# Mutating an antibody Fv against an antibiotic biosynthesis monooxygenase

The target was the antibiotic biosynthesis monooxygenase of an Actinomycetes bacterium.

Target sequence: MSPPMIIIAGTISFDPAKREALETGFAAMQAETLQEAGCGSYEIYNSRTEAGTVLIFEKWESEEALAAHMVSPHMAAFGGVMGAIGITGIDINKYSGATEGPLR

Starting Fv, with heavy (HC) and light (LC) chains each numbered sequentially: VH: QVQLVQSGAEVKKPGASVKLSCKASGYTSTKYLIHWVRQAPGQSLEWLGWIDFHDGSTQYSQKFQDRVTITRDTSARTSYMELSSLRSGDTAVYFCARIGPESGGFGFGYWGKGTLVTVSS VL: DIQMTQSPDSLAVSLGERATINCKSSQSYNNNFYYFNNLAWYQQKPGQPPKVLIYWVSTRASGVPDRFSASGSGTDFTLTISSLQAADVAVYYCHQYSFGVWTFGQGTKVEIK

The two are predicted to dock like this:
């Protein structure tokens, strides 16, 4: 019996001139987050059509793992990075109850 | 058991600096933030900043960023907060605090007892 | 920076009566990235550090009596003490984390009438 997969996905918008600062801060955040128990994936992807938009995509094995992540020191520190950049938009959602499997 | 033990009271003249300490005990990890918060007599709490004890990175309140420096000594498990160019308005109790597991969210569940700093001519 | 404003600055309430404290943020907080609104309430008695009562807007911390409750959304938040007791005489603070910055309200003093 596999625990349900939790997916966190959505967009973060920012001034494109601040991309390097965002990517540097995210790399530090990602390095810590990938060490957390129950983290399956943690990555951002550039929008091909909007220079100042990234998609964040996360996989979590349980609600407990996600809850620990939400109060982690690196989460708080990355909030500081985003504040310094001046994030212009955030639209991130949680998707619960997914069963992960091959497309076919 | 988690404890934050702060240094003793200080009396300073205007223009001087003060360096306060906060020793953490009962922890096995260095992956936490130590926050510094002050409270002038009869006044509200003011957040000064934090230090990530693991990597030494800091973030400061905009109000205090020109005068506050937060450091740590990992071997001593101690954070330090230095406030420079003291003025009478800096008279306050200075707390260190940490997010605690029982507090949830980013609430401060662990607090030191505070250090009184008095600035008088 | 976000400003947190409490009302009233002080409140006198008879024993056993309801006390209501309001907190207003200067800007609406988008919670999607943090998954929860990181608004908390603290109680502080003279000579003591603050003690967390409520986190994530409405969740009581461990050991906090059920006469304490809280609610809110957007920019407006409320702490309620349903039946004031002598032990509840204290200063109460709201507190929010947003983008690396922690901000306290100015405090509300609760006294027995």
């Amino acid at each position: 019996m596999s625990p349900p997969m939790i997916i966190i996905a959505g967009t973060i918008s920012f001034d494109p001139a601040k991309r390097e600062a965002l990517e540097t801060g995210f790399a530090a955040m990602q390095a810590e987050t990938l060490q957390e128990a129950g983290c399956g994936s943690y990555e951002i992807y550039n929008s091909r059509t909007e220079a100042g938009t990234v998609l964040i995509f996360e996989k979590w094995e349980s609600e407990e793992a996600l809850a620990a992540h939400m109060v982690s020191p690196h989460m708080a520190a990355f909030g500081g990075v985003m504040g310094a950049i001046g994030i212009t938009g955030i639209d991130i959602n949680k998707y619960s109850g997914a069963t992960e499997g091959p497309l076919r | 058991q988690v404890q934050l033990v702060q240094s003793g009271a200080e009396v300073k003249k205007p223009g001087a600096s003060v360096k306060l300490s906060c020793k953490a005990s009962g922890y096995t990890s260095t992956k936490y933030l130590i926050h510094w918060v002050r409270q002038a007599p009869g006044q509200s709490l003011e957040w000064l900043g934090w230090i990530d004890f693991h990597d030494g990175s800091t973030q400061y309140s905009q109000k205090f960023q020109d005068r506050v420096t937060i450091t740590r000594d990992t071997s001593a498990r101690t954070s330090y907060m230095e406030l420079s160019s003291l003025r009478s308005g800096d008279t306050a109790v200075y707390f260190c605090a940490r997010i605690g597991p029982e507090s949830g969210g980013f609430g401060f569940g662990y607090w030191g007892k505070g250090t009184l700093v008095t600035v008088s001519s | 920076d976000i400003q947190m404003t409490q009302s009233p600055d002080s409140l006198a309430v008879s024993l056993g009566e309801r006390a209501t404290i309001n907190c207003k943020s200067s800007q609406s907080y988008n919670n999607n990235f943090y998954y929860f609104n990181n608004l908390a309430w603290y109680q502080q008695k003279p000579g003591q550090p603050p003690k967390v009562l409520i986190y994530w807007v409405s969740t009581r911390a461990s050991g906090v009596p059920d006469r304490f409750s809280a609610s809110g959304s957007g920019t407006d938040f409320t702490l309620t003490i349903s039946s004031l007791q002598a032990a509840d005489v204290a200063v109460y603070y709201c507190h929010q984390y947003s983008f690396g910055v922690w901000t306290f309200g100015q405090g509300t003093k609760v006294e027995i009438k």

All structures and effects on binding were computed, not measured.

## 1. HC Tyr32Asn

HC Tyr32Asn, in CDR-H1, gave a large predicted loss of affinity against the starting design, which remained the current lead. The tyrosine had only grazed target Pro73, yet the mutant could not be placed reliably on the target. So light a contact does not explain the loss; the ring may have supported its own loop.

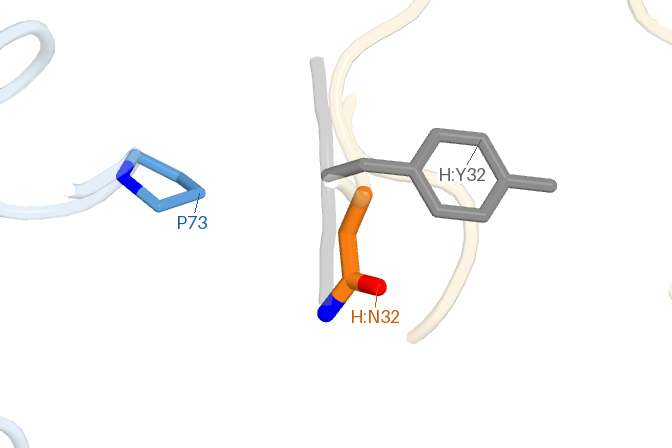
HC Tyr32Asn overlaid on the earlier pose near target Pro73, with the old side chain gray, the new one orange and the target blue. Throughout, dashed lines are the polar contacts of just the one model drawn; the discussion ignores those that don't recur across predictions.

## 2. HC Phe106Gln, LC Phe33Asn and LC Phe99Leu

Together, HC Phe106Gln, LC Phe33Asn and LC Phe99Leu increased predicted affinity, and this mutant became the current lead. In CDR-H3, Phe106 had packed against target Met70, Val71, Met75 and Ala76, whereas glutamine only brushed Met70. In CDR-L1, Phe33 had covered target Ile12, Met75, Phe78, Met82 and Ile92, while asparagine just reached Ile90 and Ile92. In CDR-L3, leucine kept the packing against target Met82 but not Gly79 or Gly83.

Elsewhere, HC Ile99 settled against target Val71, and LC Tyr35 gained packing and a hydrogen bond with target His69. HC Lys31 lost its salt bridge to target Glu32, and LC Tyr97 lost its packing and backbone hydrogen bond with target Ala76. Removing three bulky rings may have let the loops seat differently, but no single mutation could be credited.

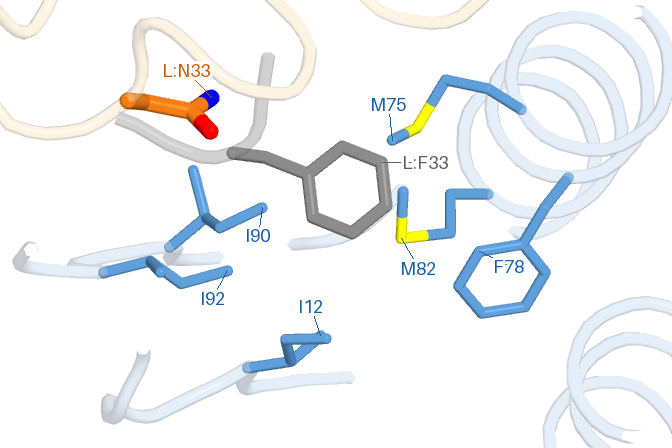
LC Phe33Asn with target Ile12, Met75, Phe78, Met82, Ile90 and Ile92.

## 3. HC His54Ser and HC Ile99Pro

The predicted effect of HC His54Ser with HC Ile99Pro was positive, so both were carried forward. Position 54, in CDR-H2, had no lasting target contact before or after. In CDR-H3, proline packed against target Val71 as isoleucine had. The salt bridge from HC Lys31 to target Glu32 returned, while HC Trp50 lost its packing with target Ala77, as did LC Phe36 with target Ile90. Proline may have stiffened the loop while preserving a nonpolar contact, though its effect was not isolated.

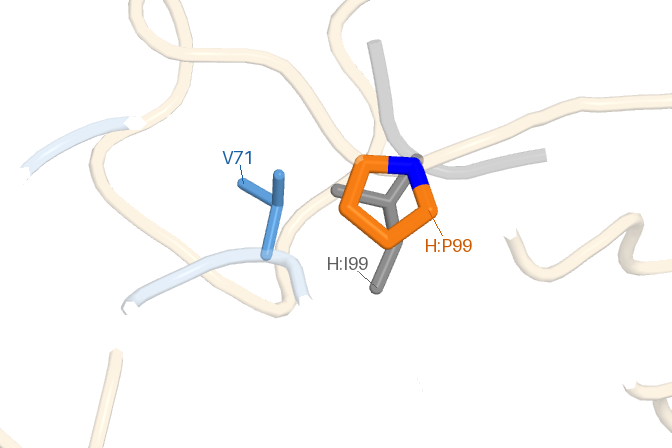
HC Ile99Pro beside target Val71.

## 4. HC Pro99Ile and HC Gly100Glu

With HC Pro99Ile and HC Gly100Glu, predicted affinity fell far below that of the current lead. Pro99 had rested against target Val71 and Gly100 had skimmed it; the mutant had no dependable binding pose. Since earlier leads had tolerated isoleucine, glutamate was the likelier cause, adding bulk and charge beside a nonpolar side chain.

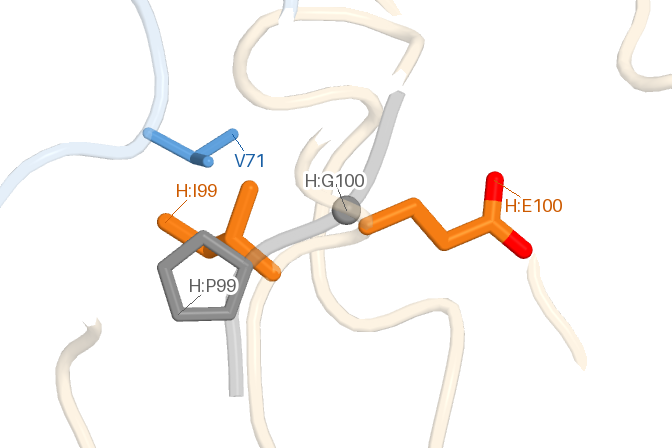
HC Pro99Ile and Gly100Glu overlaid on the earlier pose near target Val71.

## 5. LC Leu99Lys

LC Leu99Lys made the antibody much less likely to bind, by the model, and was dropped. Leucine had packed against target Met82 and Gly83, and no convincing complex emerged with lysine. This patch probably offered nothing to offset the cost of burying a charge.

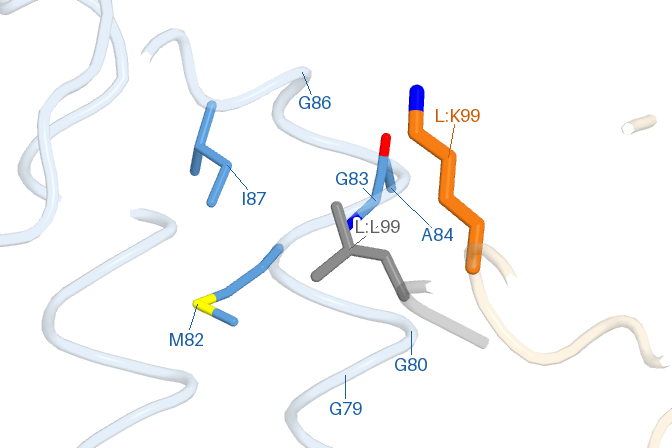
LC Leu99Lys overlaid on the earlier pose among target residues including Gly79, Met82, Gly83 and Ile87.

## 6. HC Gly105Ser

HC Gly105Ser produced a predicted gain and became part of the current lead. This CDR-H3 glycine had lightly touched target Met70 and Val71, and serine grazed only Val71. The new packing arose elsewhere: HC Lys31 against target Pro73, and HC Trp50 against target Ala76. Serine allows fewer backbone conformations than glycine, so it may have helped indirectly by steadying the loop.

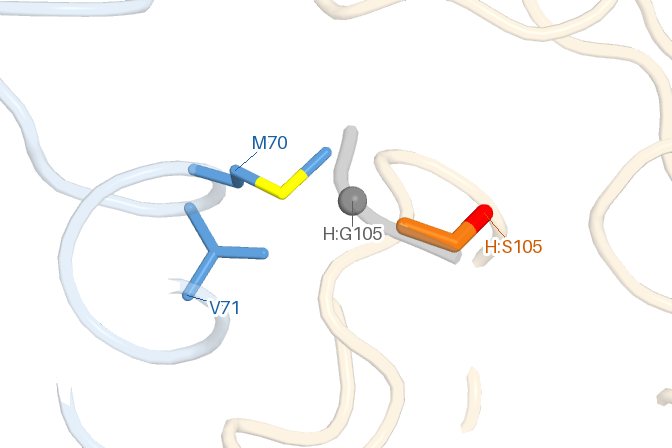
HC Gly105Ser with target Met70 and Val71.

## 7. HC Pro101Ser, HC Ser105Gly and LC Ser98Tyr

The combination of HC Pro101Ser, HC Ser105Gly and LC Ser98Tyr was expected to reduce affinity sharply and was not kept. Pro101, in CDR-H3, had brushed target Ala67, Ala68 and Val71, but serine held no consistent contact. HC position 105 still grazed target Val71, and LC position 98, in CDR-L3, engaged the target in neither form. HC Lys31 lost its packing against target Pro73. Removing a proline and restoring a glycine could both have loosened CDR-H3.

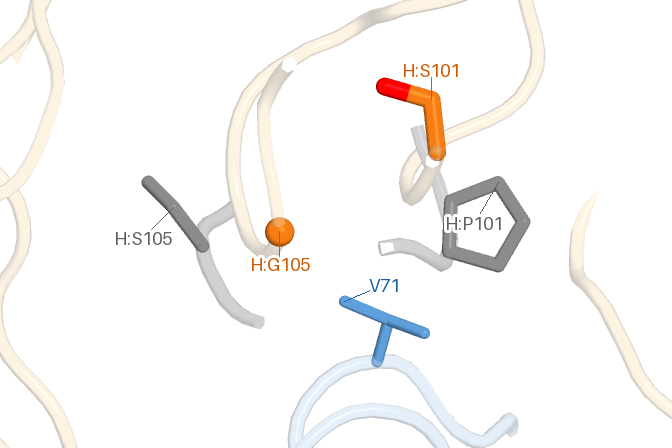
HC Pro101Ser and Ser105Gly near target Val71.

## 8. HC Pro101Ser

On its own, HC Pro101Ser had a strongly negative predicted effect, and the current lead stood. Proline had made only glancing contacts with target Ala67, Ala68 and Val71, yet without it the binding pose was uncertain. Its value probably lay in the shape its ring imposed on the backbone.

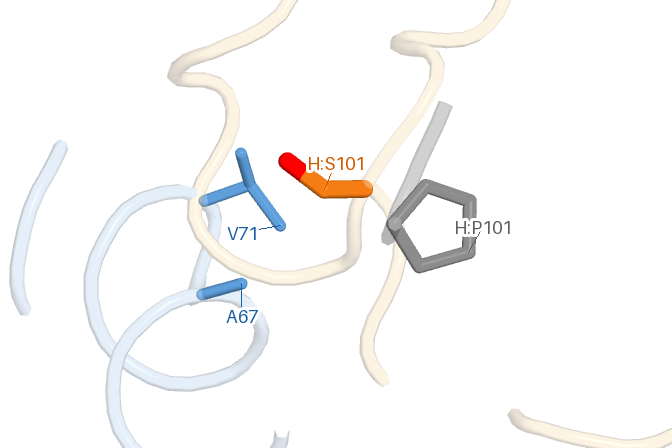
HC Pro101Ser overlaid on the earlier pose near target Ala67 and Val71.

## 9. HC Phe53Pro

HC Phe53Pro lowered predicted affinity and was set aside. Neither residue at this CDR-H2 position contacted the target consistently, but HC Lys31 lost both its salt bridge to target Glu32 and its packing against target Pro73. Proline may have distorted CDR-H2, or losing the aromatic ring may have unsettled neighboring CDR-H1.

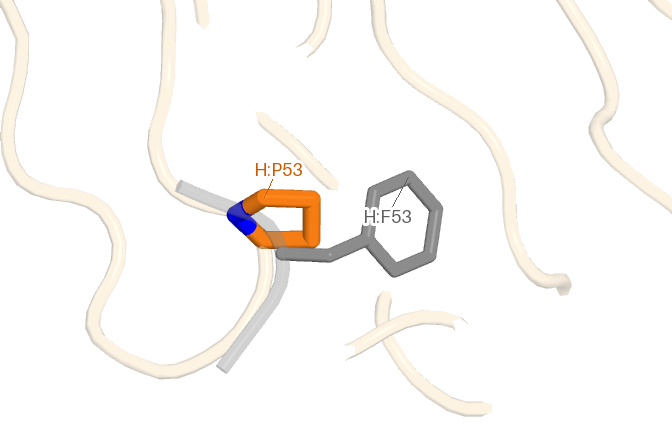
HC Phe53Pro, with no target residue near enough to draw.

## 10. LC Phe36Trp, LC Leu99Gln and LC Gly100Thr

LC Phe36Trp, Leu99Gln and Gly100Thr together brought a large predicted loss, and none was retained. Phe36, in CDR-L1, had nestled against target Met75, Phe78 and Met82. In CDR-L3, Leu99 had packed against target Met82 and Ile90, while Gly100 had skimmed target Gly79 and Gly80. The mutant could not be positioned with confidence. Crowding by the larger side chains and a polar amide on a hydrophobic patch were both plausible causes.

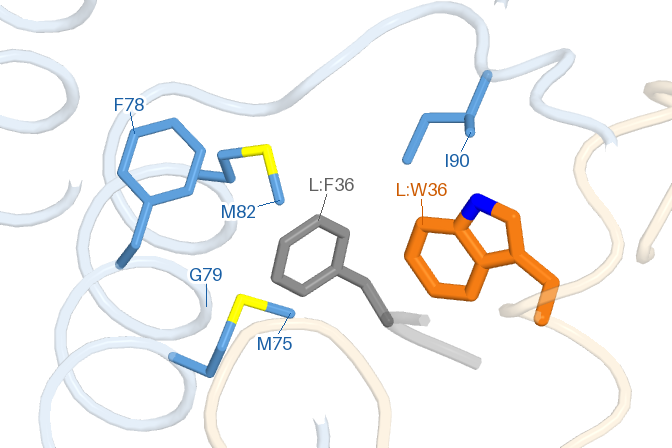
LC Phe36Trp overlaid on the earlier pose with target Met75, Phe78, Gly79, Met82 and Ile90.

## 11. LC Asn31Lys

After LC Asn31Lys, in CDR-L1, predicted affinity decreased, leaving the current lead in place. Asparagine had made no stable contact, whereas lysine just reached target Ile90 and Asp91, without a salt bridge. LC Tyr35 gained packing against target Ile92 but lost it against Glu58. Packing also disappeared between LC Phe36 and target Phe78, and between HC Lys31 and target Pro73. A marginal new contact apparently came at the expense of better ones.

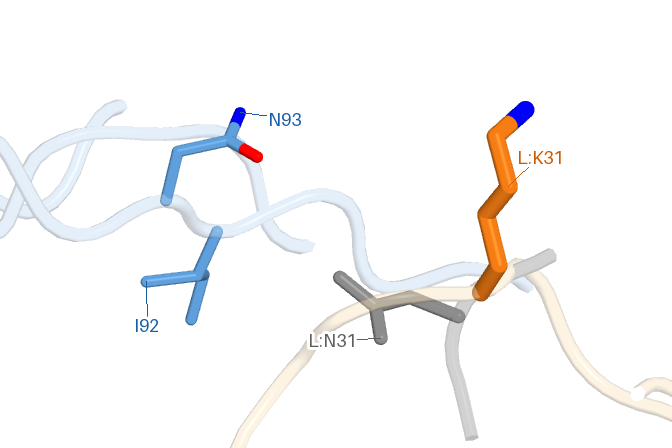
LC Asn31Lys near target Ile92 and Asn93.

## 12. HC Ser54Asn, HC Pro101Asn and HC Ser105Gly

The mutant carrying HC Ser54Asn, Pro101Asn and Ser105Gly was far less likely to bind, by the model, and was discarded. Ser54 had lacked a steady contact, while Pro101 and Ser105 had lain lightly against the target helix around Val71. No reliable pose was found. As in mutant 7, CDR-H3 lost two residues that probably helped hold its shape.

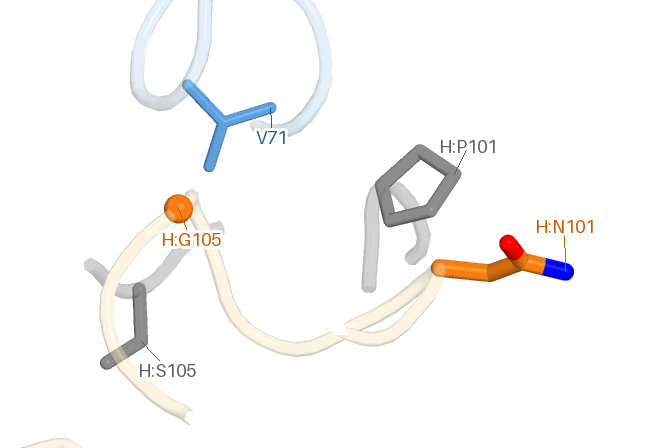
HC Pro101Asn and Ser105Gly overlaid on the earlier pose near target Val71.

## 13. HC Phe53Pro and LC Asn31Lys

Pairing HC Phe53Pro with LC Asn31Lys caused a large predicted loss, so the current lead was kept. HC position 53 still made no steady contact, and the new LC lysine again grazed target Ile90 and Asp91. LC Tyr29 gained a hydrogen bond between its backbone and that of target Ile90, but HC Lys31 lost its hold on target Glu32 and Pro73. The two individually unfavorable mutations appeared to compound each other.

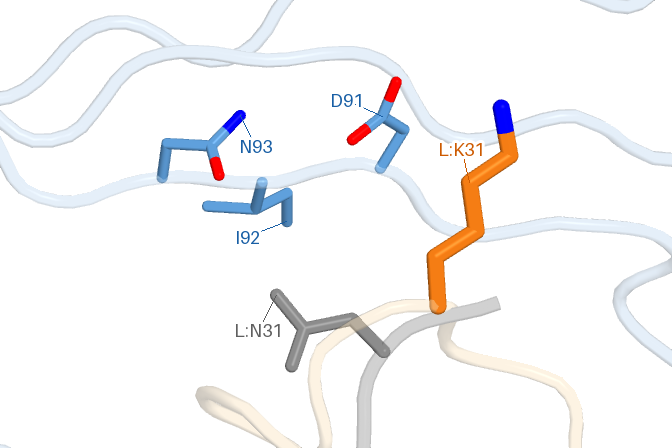
LC Asn31Lys with target Asp91, Ile92 and Asn93.

## 14. HC Gly104Ala, LC Asn31Ser and LC Gly100Arg

HC Gly104Ala, LC Asn31Ser and LC Gly100Arg were jointly expected to reduce affinity greatly and went no further. HC Gly104 had skimmed target Ala67, Met70 and Val71, LC Gly100 had skimmed target Gly79 and Gly80, and LC Asn31 had no regular partner. The mutant gave no trustworthy pose. Both glycines lay beside helical surfaces that may have left little room for a side chain, although neither was tested alone.

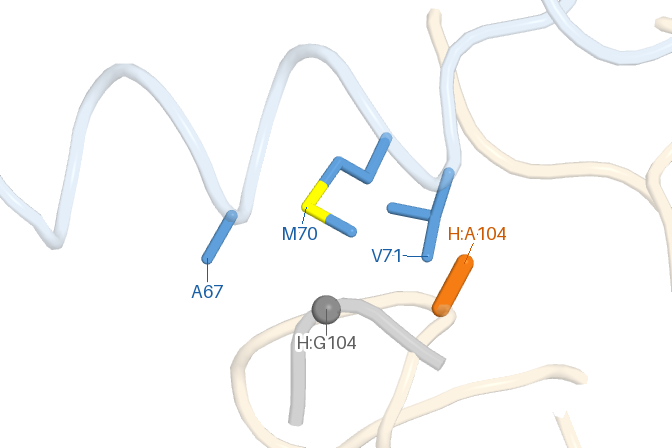
HC Gly104Ala overlaid on the earlier pose with target Ala67, Met70 and Val71.

## 15. HC Leu33Asn and HC Gly100Lys

For HC Leu33Asn with HC Gly100Lys, the predicted effect was strongly negative, and both were dropped. Leu33, in CDR-H1, had packed against target Pro73, and Gly100 had brushed target Val71. The mutant's placement was too uncertain to reveal new contacts, but both mutations put polar groups where the target was nonpolar, a likely mismatch.

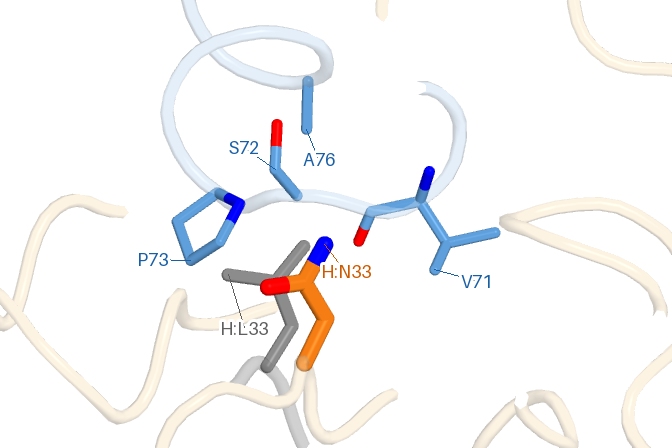
HC Leu33Asn overlaid on the earlier pose with target Val71, Ser72, Pro73 and Ala76.

## 16. LC Asn38Asp

LC Asn38Asp left predicted affinity essentially unchanged and was not adopted. Neither side chain at this CDR-L1 position made a lasting target contact, which may explain why the charge was tolerated. LC Trp56 lost its packing against target Met70 at no evident cost.

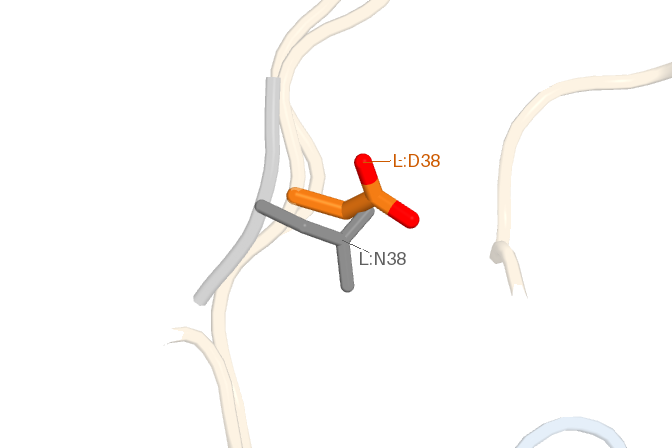
LC Asn38Asp, with no target residue close enough to show.

## 17. LC Tyr29Arg and LC Tyr35Lys

When LC Tyr29Arg and Tyr35Lys were introduced into CDR-L1, predicted affinity decreased steeply, and the current lead stayed. Tyr29 had only grazed target Ile87. Tyr35, however, had packed against target Ile8, Glu58, Met70 and Met75 and hydrogen-bonded to Glu58. The mutant yielded no credible complex. Lysine could in principle pair with glutamate but lacks tyrosine's broad ring, making position 35 the likelier, though unproven, source of the loss.

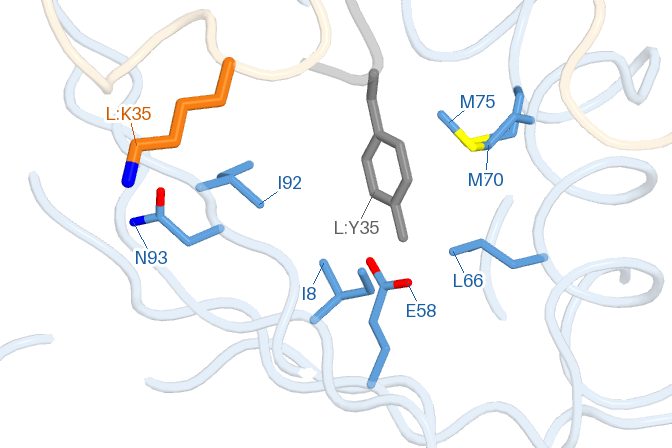
LC Tyr35Lys overlaid on the earlier pose among target residues including Ile8, Glu58, Met70 and Met75.

## The final design

Mutant 6 was the best overall, with a large predicted gain over the start and a moderately confident modelled interface. It carried HC His54Ser, Ile99Pro, Gly105Ser and Phe106Gln, plus LC Phe33Asn and Phe99Leu.

Final sequence: VH: QVQLVQSGAEVKKPGASVKLSCKASGYTSTKYLIHWVRQAPGQSLEWLGWIDFSDGSTQYSQKFQDRVTITRDTSARTSYMELSSLRSGDTAVYFCARPGPESGSQGFGYWGKGTLVTVSS VL: DIQMTQSPDSLAVSLGERATINCKSSQSYNNNNYYFNNLAWYQQKPGQPPKVLIYWVSTRASGVPDRFSASGSGTDFTLTISSLQAADVAVYYCHQYSLGVWTFGQGTKVEIK

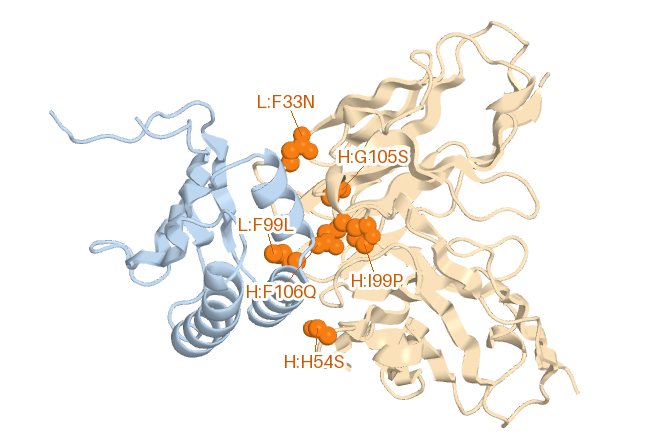
The final complex, with the target pale blue, the binder pale orange and side chains that differ from the start as orange spheres.

## What this target wants from a binder

On the light chain, the predictions favored hydrophobic side chains against a methionine-rich surface. LC Phe36 covered target Met75, Phe78 and Met82, and LC Leu99 met target Met82 and Ile90. LC Tyr35 supplied both a ring for target Ile8, Met70 and Met75 and a hydrogen bond to Glu58. More aromatic bulk was not always preferred, since replacing three phenylalanines together gave a predicted gain.

On the heavy chain, the favored design packed HC Lys31, Leu33 and Asp52 around target Pro73, with the lysine also forming a salt bridge to target Glu32. HC Trp50 lay against target Ala76, HC Pro99 met target Val71, and HC Gln106 hydrogen-bonded to the backbone of target Met70. Near target Val71, the predictions preferred compact CDR-H3 residues: Pro101 and Ser105 on the evidence of single mutations, and Gly100 and Gly104 more tentatively.

The predictions argued against lysine at LC 99 and, from combined mutants only, against charges at HC 100, LC 35 and LC 100. They also favored keeping HC Tyr32, HC Phe53 and LC Asn31, which made little or no target contact but may have positioned the residues that did.